# Antibody variants against the bacterial toxin RelE

An arginine projected from a helix of the addiction module toxin RelE, beside a patch of leucines, valines and a phenylalanine. The starting antibody Fv met it with a light-chain salt bridge and a backbone hydrogen bond.

RelE: MPTWKVELIPEAQNDFSSLDGSVRKRVLKQLVKLEQNPNCGDPLGNKAGINLEGYFKLYADKKRIRIIYEEVVDIIKVIAIDKREDMEVYRIALKRILSMKQD

Starting Fv: VH: QVQLVQSGAEVKKPGASVKVSCKASGYTFTDNLINWMRQAPGQGLEWMGWINPKGGTTKYADKFQGRVTFTLDTSISTAYMELSRLRSDDTAVYYCARLVYTLYGFKSYWGQGTLVTVSS VL: DVVMTQSPLSLPVTLGQPASISCRSSQSPLAELIYSWYHWYLQKPGQSPQLLIYKVSNRASGVPDRFSGSGSGTDFTLKISRVEAEDVGVYYCMQNLFEPVTFGQGTKLEIK

The predicted pose of the binder on its target:
């Protein structure tokens, strides 16, 4: 049975800690689904100067929460978990991705 | 380097209120939640809730809902916990704590504790 | 609420001997992912709690390698390979996955 290891980057773990308890439960259920099927999210692209090609989004809590992640071999790396309604979550994710690449 | 420094011990009568301060240093105050815990003499640890310095949102444990208020003064990187209508069973050491995930793992920074004694 | 149940609650140990503390979470095991939110603390006499083991099995900075942690399902174990005098105190398991954040009852380790 294929399995993926879901890992949250530290910023994403702290995002999770800032969620209300009922929202955390719903987010956790979606993260567990990624262990079985990394393709359940929608691919992201390059839009309005925010290039997230190779990354995916998955909704939680009736589309109130976006989970931004990538698949690296057998690891699902969660970049951001945010309830923002606009493009801000994507800008936050990009900032984190660029910081990781700078060492 | 990260440090949480709490206000000094307090003695209160039943029915009064107490306000404990927690001054943070060594990190960006708005980056992480401040948790509050307490420990009655000879007893275990009990979570009271948290405040998010970014935006000021709060969560209170059900047991304390209606009696506890968390506030901030971000200009001096300080969090406050106020507990009202004190009872003798509120006698405890009160802690603030920063619980955060970093590249080097989970980090846990606790204040030194503030003894609040409630006696008739 | 997630209940954390420790055993034993009192642990007298001879210096140099091993010690083992168990903790059981009432939270059903959903995935290994949840271990990111289970930790062990030591509270030495007169001190604030200090982090000992994080994410079930990782030693915090400065913690001697005689301490180790493990987990399977909802059961978590802290082991000390050789107890030293400085290990005296109360050990707590803790979860911060769901609110309220909860601690075990504590295990008081004493030198007999």
């Amino acid at each position: 049975m294929p399995t993926w290891k879901v890992e949250l980057i530290p910023e994403a773990q702290n995002d999770f800690s800032s969620l209300d308890g009922s929202v955390r439960k719903r987010v956790l259920k979606q993260l567990v689904k990624l262990e079985q099927n990394p393709n359940c999210g929608d691919p992201l692209g390059n839009k309005a100067g925010i290039n997230l090609e190779g990354y995916f989004k998955l909704y939680a809590d009736k589309k109130r929460i976006r989970i931004i992640y990538e698949e690296v071999v057998d690891i699902i790396k969660v970049i951001a978990i945010d309830k923002r309604e606009d493009m801000e979550v994507y800008r936050i994710a990009l900032k984190r991705i660029l910081s990781m690449k700078q060492d | 380097q990260v440090q949480l420094v709490q206000s000094g011990a307090e003695v209160k009568k039943p029915g009064a209120s107490v306000k404990v301060s927690c001054k943070a240093s060594g990190y960006t105050f708005t980056d992480n939640l401040i948790n509050w815990m307490r420990q009655a003499p000879g007893q275990g640890l009990e979570w009271m809730g948290w405040i998010n310095p970014k935006g000021g949102t709060t969560k209170y444990a059900d047991k304390f809902q209606g009696r506890v208020t968390f506030t901030l003064d971000t200009s001096i990187s300080t969090a406050y916990m106020e507990l009202s209508r004190l009872r003798s069973d509120d006698t405890a050491v009160y802690y603030c704590a920063r619980l955060v995930y970093t590249l080097y793992g989970f980090k846990s920074y606790w204040g030194q504790g503030t003894l609040v004694t409630v006696s008739s | 609420d997630v209940v954390m149940t420790q055993s034993p609650l009192s642990l007298p140990v001879t210096l140099g001997q091993p010690a083992s503390i168990s903790c059981r979470s009432s939270q059903s095991p959903l995935a290994e992912l949840i271990y990111s939110w289970y930790h062990w603390y030591l509270q030495k006499p007169g001190q604030s709690p200090q982090l000992l083991i994080y994410k079930v099995s990782n030693r915090a900075s400065g913690v001697p390698d005689r301490f180790s942690g493990s987990g399977s399902g909802t059961d978590f174990t802290l082991k000390i390979s050789r107890v030293e005098a400085e290990d005296v105190g109360v050990y707590y398991c803790m979860q911060n996955l769901f609110e309220p954040v909860t601690f075990g009852q504590g295990t008081k380790l004493e030198i007999k």

Nothing here was measured at the bench; structures and binding effects alike were computed. Numbering is sequential along each chain. Antibody residues are marked heavy or light, and all others belong to RelE. Each variant was compared with the parent sequence, the best design up to that point, and its edits were kept only if it ranked higher.

## Heavy T102L + light W37L

Heavy Thr102 grazed Pro10, while light Trp37 lay against Leu8 and Phe16. The variant ranked far lower and could not be docked reliably, leaving the responsible edit unclear.

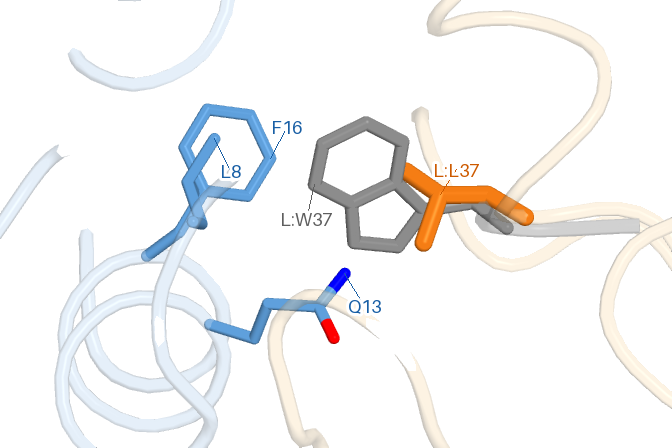
Light W37L, overlaid on the parent pose near Leu8, Gln13 and Phe16, with the old side chain gray, the new orange and RelE residues blue. Throughout, dashed lines are the polar contacts of just the one model drawn; the text follows the consensus of the predictions, so the two can differ.

## Heavy Y101N + heavy T102V

Heavy Tyr101 covered Pro10 and Gln13 and made a backbone hydrogen bond with Asn14; heavy Thr102 skimmed Pro10. Replacing both was predicted to diminish binding greatly. No dependable pose emerged, possibly for want of the ring's packing surface.

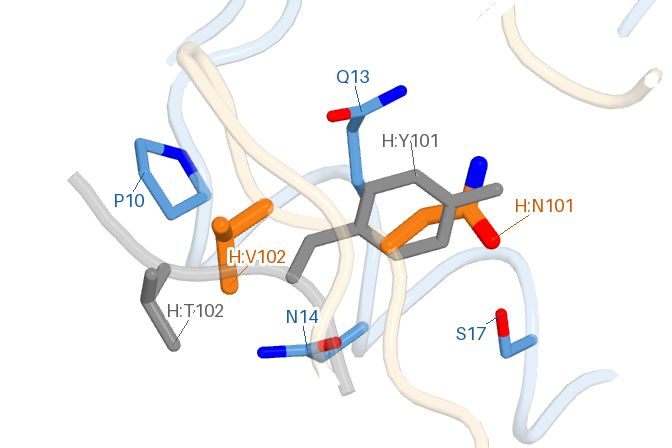
Heavy Y101N + T102V, overlaid on the parent pose near Pro10, Gln13 and Asn14.

## Heavy V100N + light K55F

Heavy Val100 brushed Asn14, and light Lys55 hydrogen-bonded to Gln13. This was a much poorer predicted binder, with a placement too uncertain to explain why.

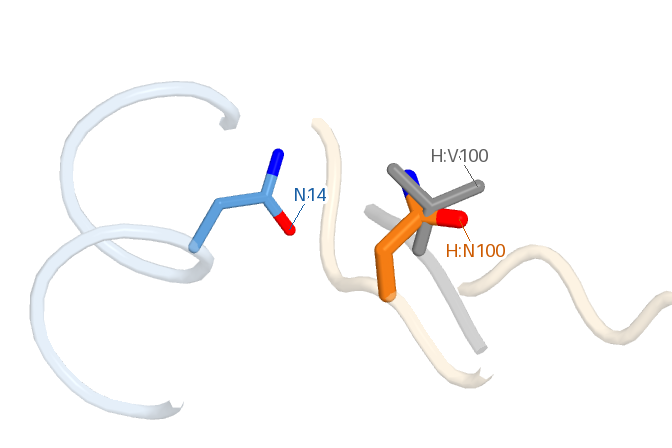
Heavy V100N, overlaid on the parent pose beside Asn14.

## Heavy L103R + light K55S

Heavy Leu103 rested on Pro10, and light Lys55 bonded to Gln13. The variant ranked higher and became the parent sequence. Heavy Arg103 formed a salt bridge with RelE's terminal Asp103. Light Ser55 made no lasting contact, but light Ser36 took over bonding to Gln13, while light Ala31 left Val32. The new charge pair may have supplied the gain, though neither edit was tested alone.

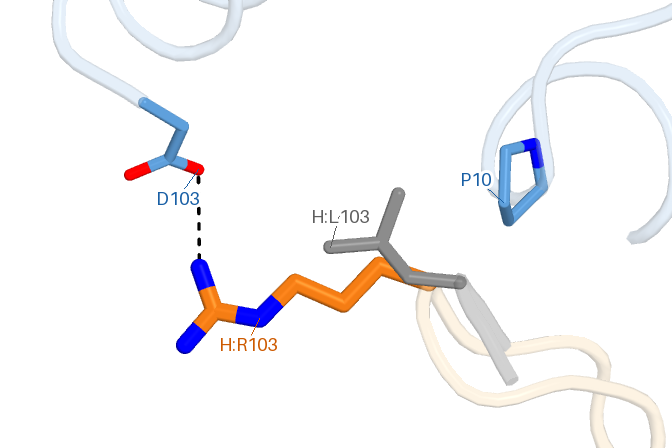
Heavy L103R with RelE Pro10 and Asp103.

## Heavy Y101N + light S36N

Heavy Tyr101 spanned Pro10, Gln13 and Asn14, and light Ser36 bonded to Gln13. Two asparagines here made a poorer predicted binder. Heavy Asn101 traded packing against Asn14 for an extra hydrogen bond, light Asn36 let go of Gln13, and light-chain packing on Leu28 and Arg24 thinned. The added bond apparently could not cover those losses.

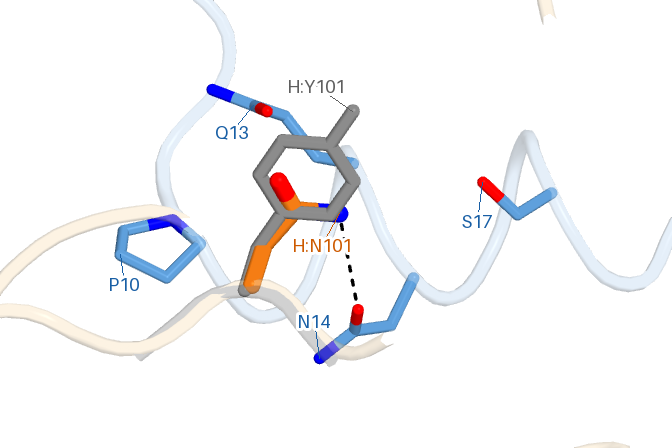
Heavy Y101N with Pro10, Gln13 and Asn14.

## Light W37M + light L97D

Light Trp37 touched Leu8, Gln13 and Phe16; light Leu97 lay against Phe16 and Leu28, with a backbone bond to Arg24. The variant ranked far lower, without a credible pose. Placing a carboxylate against hydrophobic side chains was a likely cost.

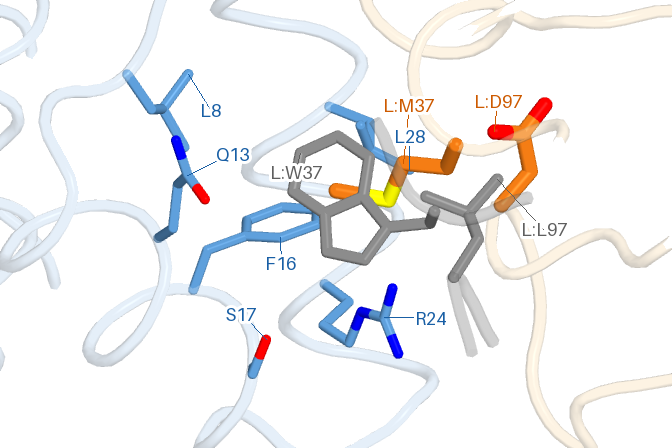
Light W37M + L97D with Leu8, Phe16, Arg24 and Leu28.

## Heavy L33Y + light W37H

Heavy Leu33 only skirted Ser17 and Ser18, whereas light Trp37 covered Leu8, Gln13 and Phe16. Predicted binding fell sharply. With no settled pose, added bulk at one position could not be separated from added polarity at the other.

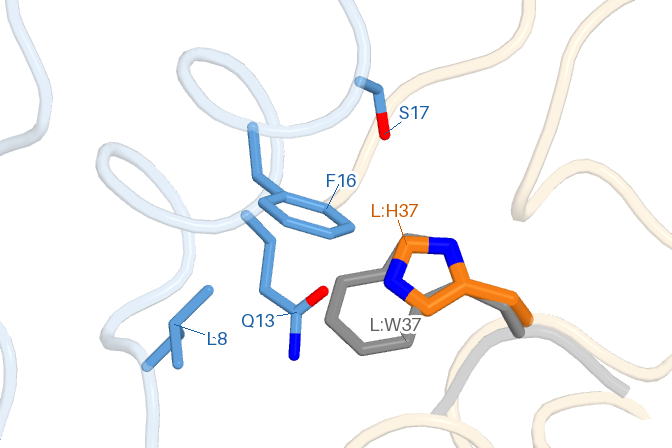
Light W37H with Leu8, Gln13 and Phe16.

## Heavy R103Y + light L33R

Heavy Arg103 paired with RelE Asp103, and light Leu33 nestled among Val6, Leu28 and Leu31. The result was a far poorer predicted binder that could not be placed with confidence. Removing a salt bridge and pushing a charge into a nonpolar patch could both have hurt.

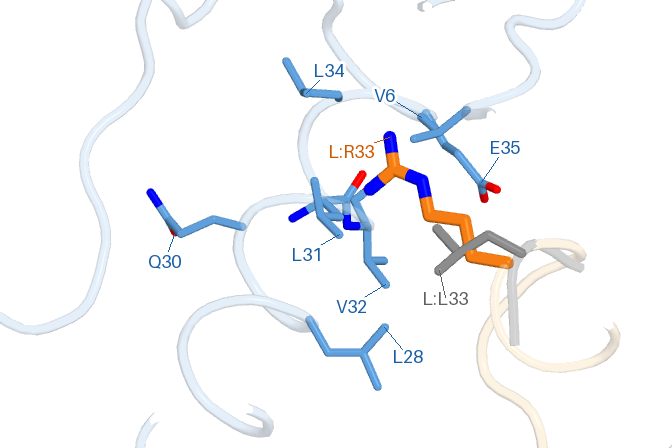
Light L33R, overlaid on the parent pose near Val6, Leu28 and Leu31.

## Heavy W50H + heavy T102F

Heavy Trp50 lightly touched Ser18 and Arg24, as heavy Thr102 did Pro10. This variant ranked lower. Heavy His50 still grazed Arg24 and heavy Phe102 grazed Pro10, so the contacts offered little explanation.

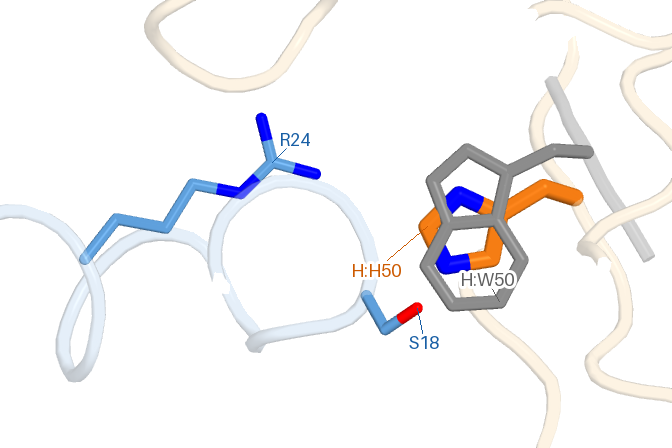
Heavy W50H with Ser18 and Arg24.

## Heavy L33Y + light N96Y

Heavy Leu33 made glancing contact with Ser17 and Ser18, and light Asn96 with Arg24. The edits were predicted to diminish binding substantially. Yet heavy Tyr33 packed against Ser18 and light Tyr96 against Ser17; perhaps the rings were too bulky beside these serines.

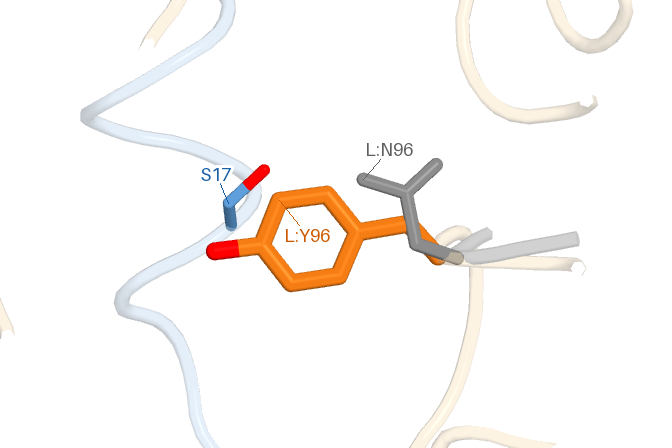
Light N96Y beside Ser17.

## Heavy N52H + heavy Y101Q

Heavy Asn52 just reached Ser18, while heavy Tyr101 lay across Pro10, Gln13 and Asn14. The variant ranked much lower. Heavy His52 remained peripheral. Heavy Gln101 gained a hydrogen bond to Gln13 but stopped packing against Asn14, and light Ser36 lost its own bond to Gln13. Again, a polar side chain seemed a weak substitute for the ring.

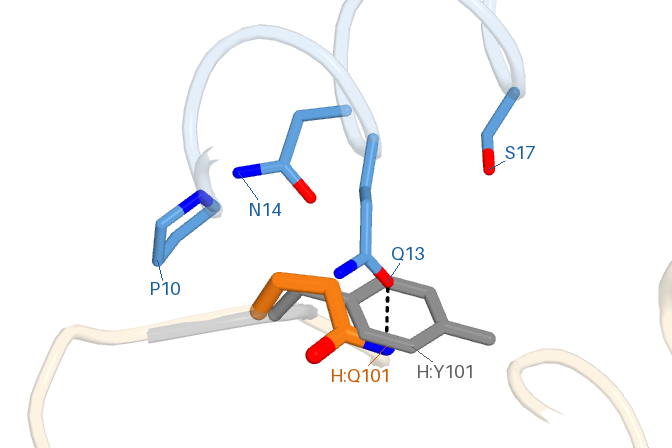
Heavy Y101Q with Pro10, Gln13 and Asn14.

## Light L33I + light F98N

Light Leu33 contacted Val6, Leu28 and Leu31, and light Phe98 lay along Arg24, Lys25 and Leu28. The pair gave a poorer predicted binder. Light Ile33 picked up Leu8 and Glu35 but left Leu28, as did light Leu30, and light Asn98 merely brushed Lys25. Uncovering Leu28 from several sides probably outweighed the gains.

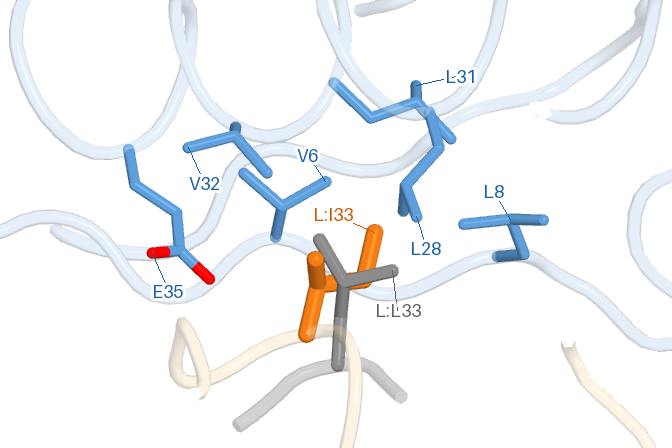
Light L33I with Val6, Leu8, Leu28, Leu31 and Glu35.

## Light I34S + light W37L

Light Ile34 leaned on Leu28, and light Trp37 on Leu8, Gln13 and Phe16. Predicted binding was essentially unchanged, and the parent sequence stayed. Light Leu37 held Phe16, while light Ser34 scarcely reached Leu28. New packing by heavy Leu33 on Ser18 and light Glu99 on Gly21 may have compensated. The tryptophan was thus replaceable here, which cast some suspicion on heavy T102L in the first variant.

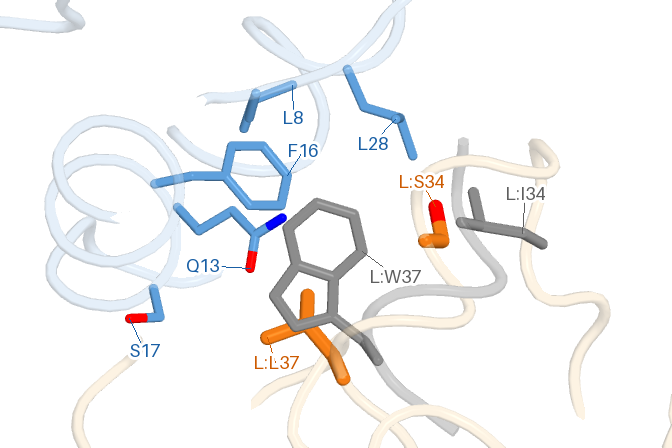
Light I34S + W37L with Leu8, Phe16 and Leu28.

## Light I34Y + light V101Y

Light Ile34 touched Leu28, whereas light Val101 had no consistent partner on RelE. The tyrosines were predicted to boost binding, and both entered the parent sequence. Light Tyr34 kept Leu28, and light Tyr101 both packed against Arg24 and hydrogen-bonded to it. Among other shifts, light Ala31 regained Val32 and light Glu32 made a backbone bond with Glu35. Tyrosine offers arginine a flat face and a hydroxyl, a plausible source of the gain.

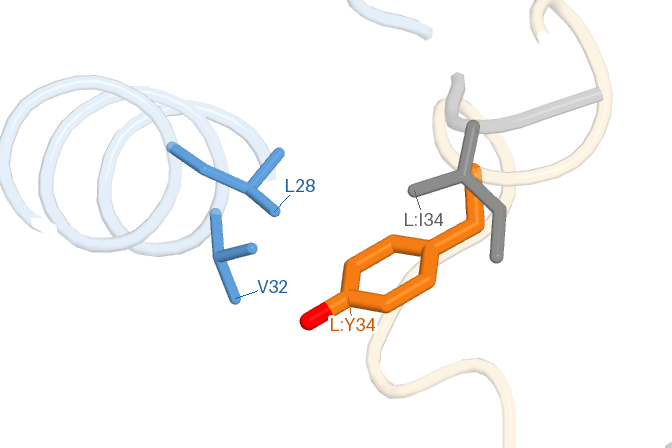
Light I34Y with Leu28 and Val32.

## Heavy Y101W + light A31S

Heavy Tyr101 now rested on Pro10 and Gln13, keeping its backbone bond with Asn14, and light Ala31 touched Val32. This better predicted binder became the parent sequence. Heavy Trp101 extended the packing to Asn14, and light Ser31 hydrogen-bonded to Glu35 as light Glu32 released it. The broader ring, the new hydroxyl or both could have helped.

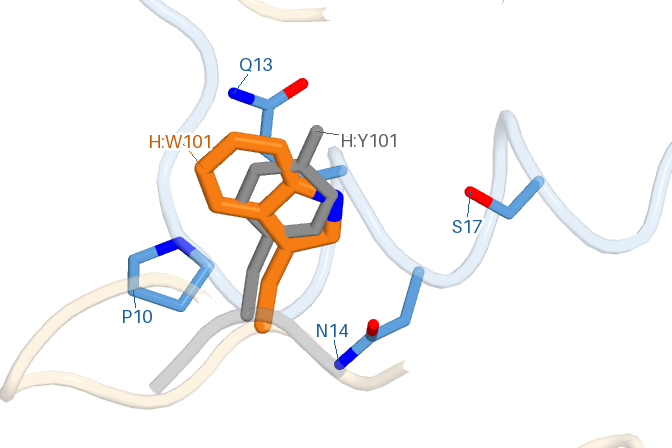
Heavy Y101W with Pro10, Gln13 and Asn14.

## Light L33V + light L97M

Light Leu33 reached Val6, Leu28 and Leu31, while light Leu97 bridged Phe16 and Leu28. The variant ranked lower. Light Val33 retained only Val6, light Met97 lost Phe16, and the hold on Arg24 loosened. This patch seemed to need the proper reach and shape as well as hydrophobicity.

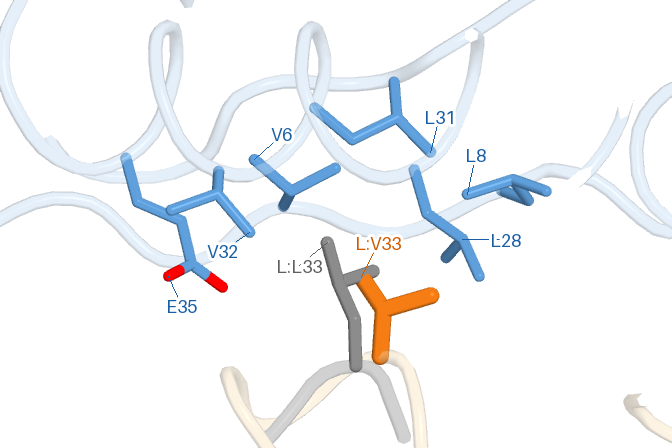
Light L33V with Val6, Leu28 and Leu31.

## Heavy W101Q + light W37T

Heavy Trp101 covered Pro10, Gln13 and Asn14, and light Trp37 met Gln13 and Phe16. Predicted binding dropped steeply, and no trustworthy pose remained. Removing both rings around Gln13 probably cost too much packing.

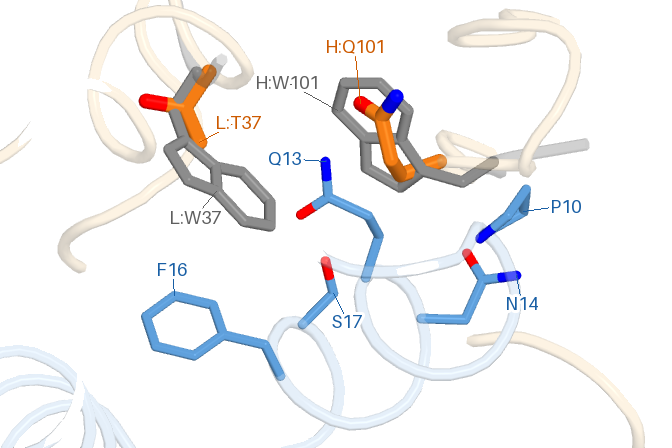
Heavy W101Q + light W37T, overlaid on the parent pose near Pro10, Gln13, Asn14 and Phe16.

## The resulting design and RelE's preferences

The best design combined heavy Y101W + L103R with light A31S + I34Y + K55S + V101Y. It ranked far higher than the start and had a confidently predicted interface.

Final Fv: VH: QVQLVQSGAEVKKPGASVKVSCKASGYTFTDNLINWMRQAPGQGLEWMGWINPKGGTTKYADKFQGRVTFTLDTSISTAYMELSRLRSDDTAVYYCARLVWTRYGFKSYWGQGTLVTVSS VL: DVVMTQSPLSLPVTLGQPASISCRSSQSPLSELYYSWYHWYLQKPGQSPQLLIYSVSNRASGVPDRFSGSGSGTDFTLKISRVEAEDVGVYYCMQNLFEPYTFGQGTKLEIK

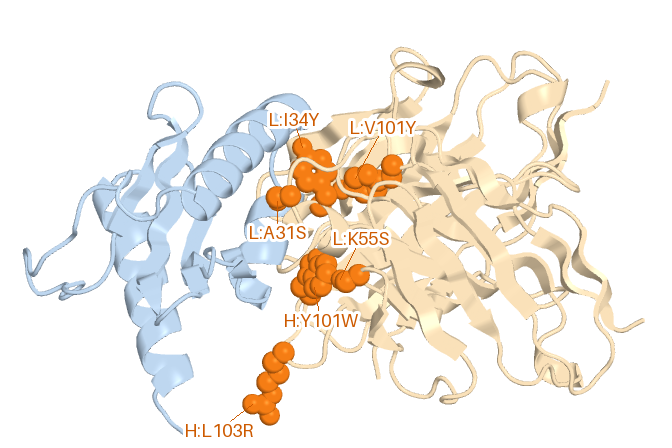
The final complex, with RelE pale blue, the antibody pale orange and side chains differing from the start as orange spheres.

The predictions favored close hydrophobic cover over Val6, Phe16, Leu28 and Leu31: leucines at light 33 and 97, supported by aromatics at light 34, 37 and 98, although leucine served at light 37 in one setting. Arg24 was best met by light Glu99 and light Tyr101, and Glu35 by a hydrogen-bond partner such as light Ser31. Over Pro10, Gln13 and Asn14, they favored a large aromatic at heavy 101. Heavy Arg103 arrived with a gain, but its salt bridge was not among the final contacts.

Because edits came in pairs, preferences at single positions remained inferences. Within that limit, the predictions argued against charges or altered shapes at light 33 and 97, amides in place of the ring at heavy 101, and extra bulk facing Ser17 and Ser18.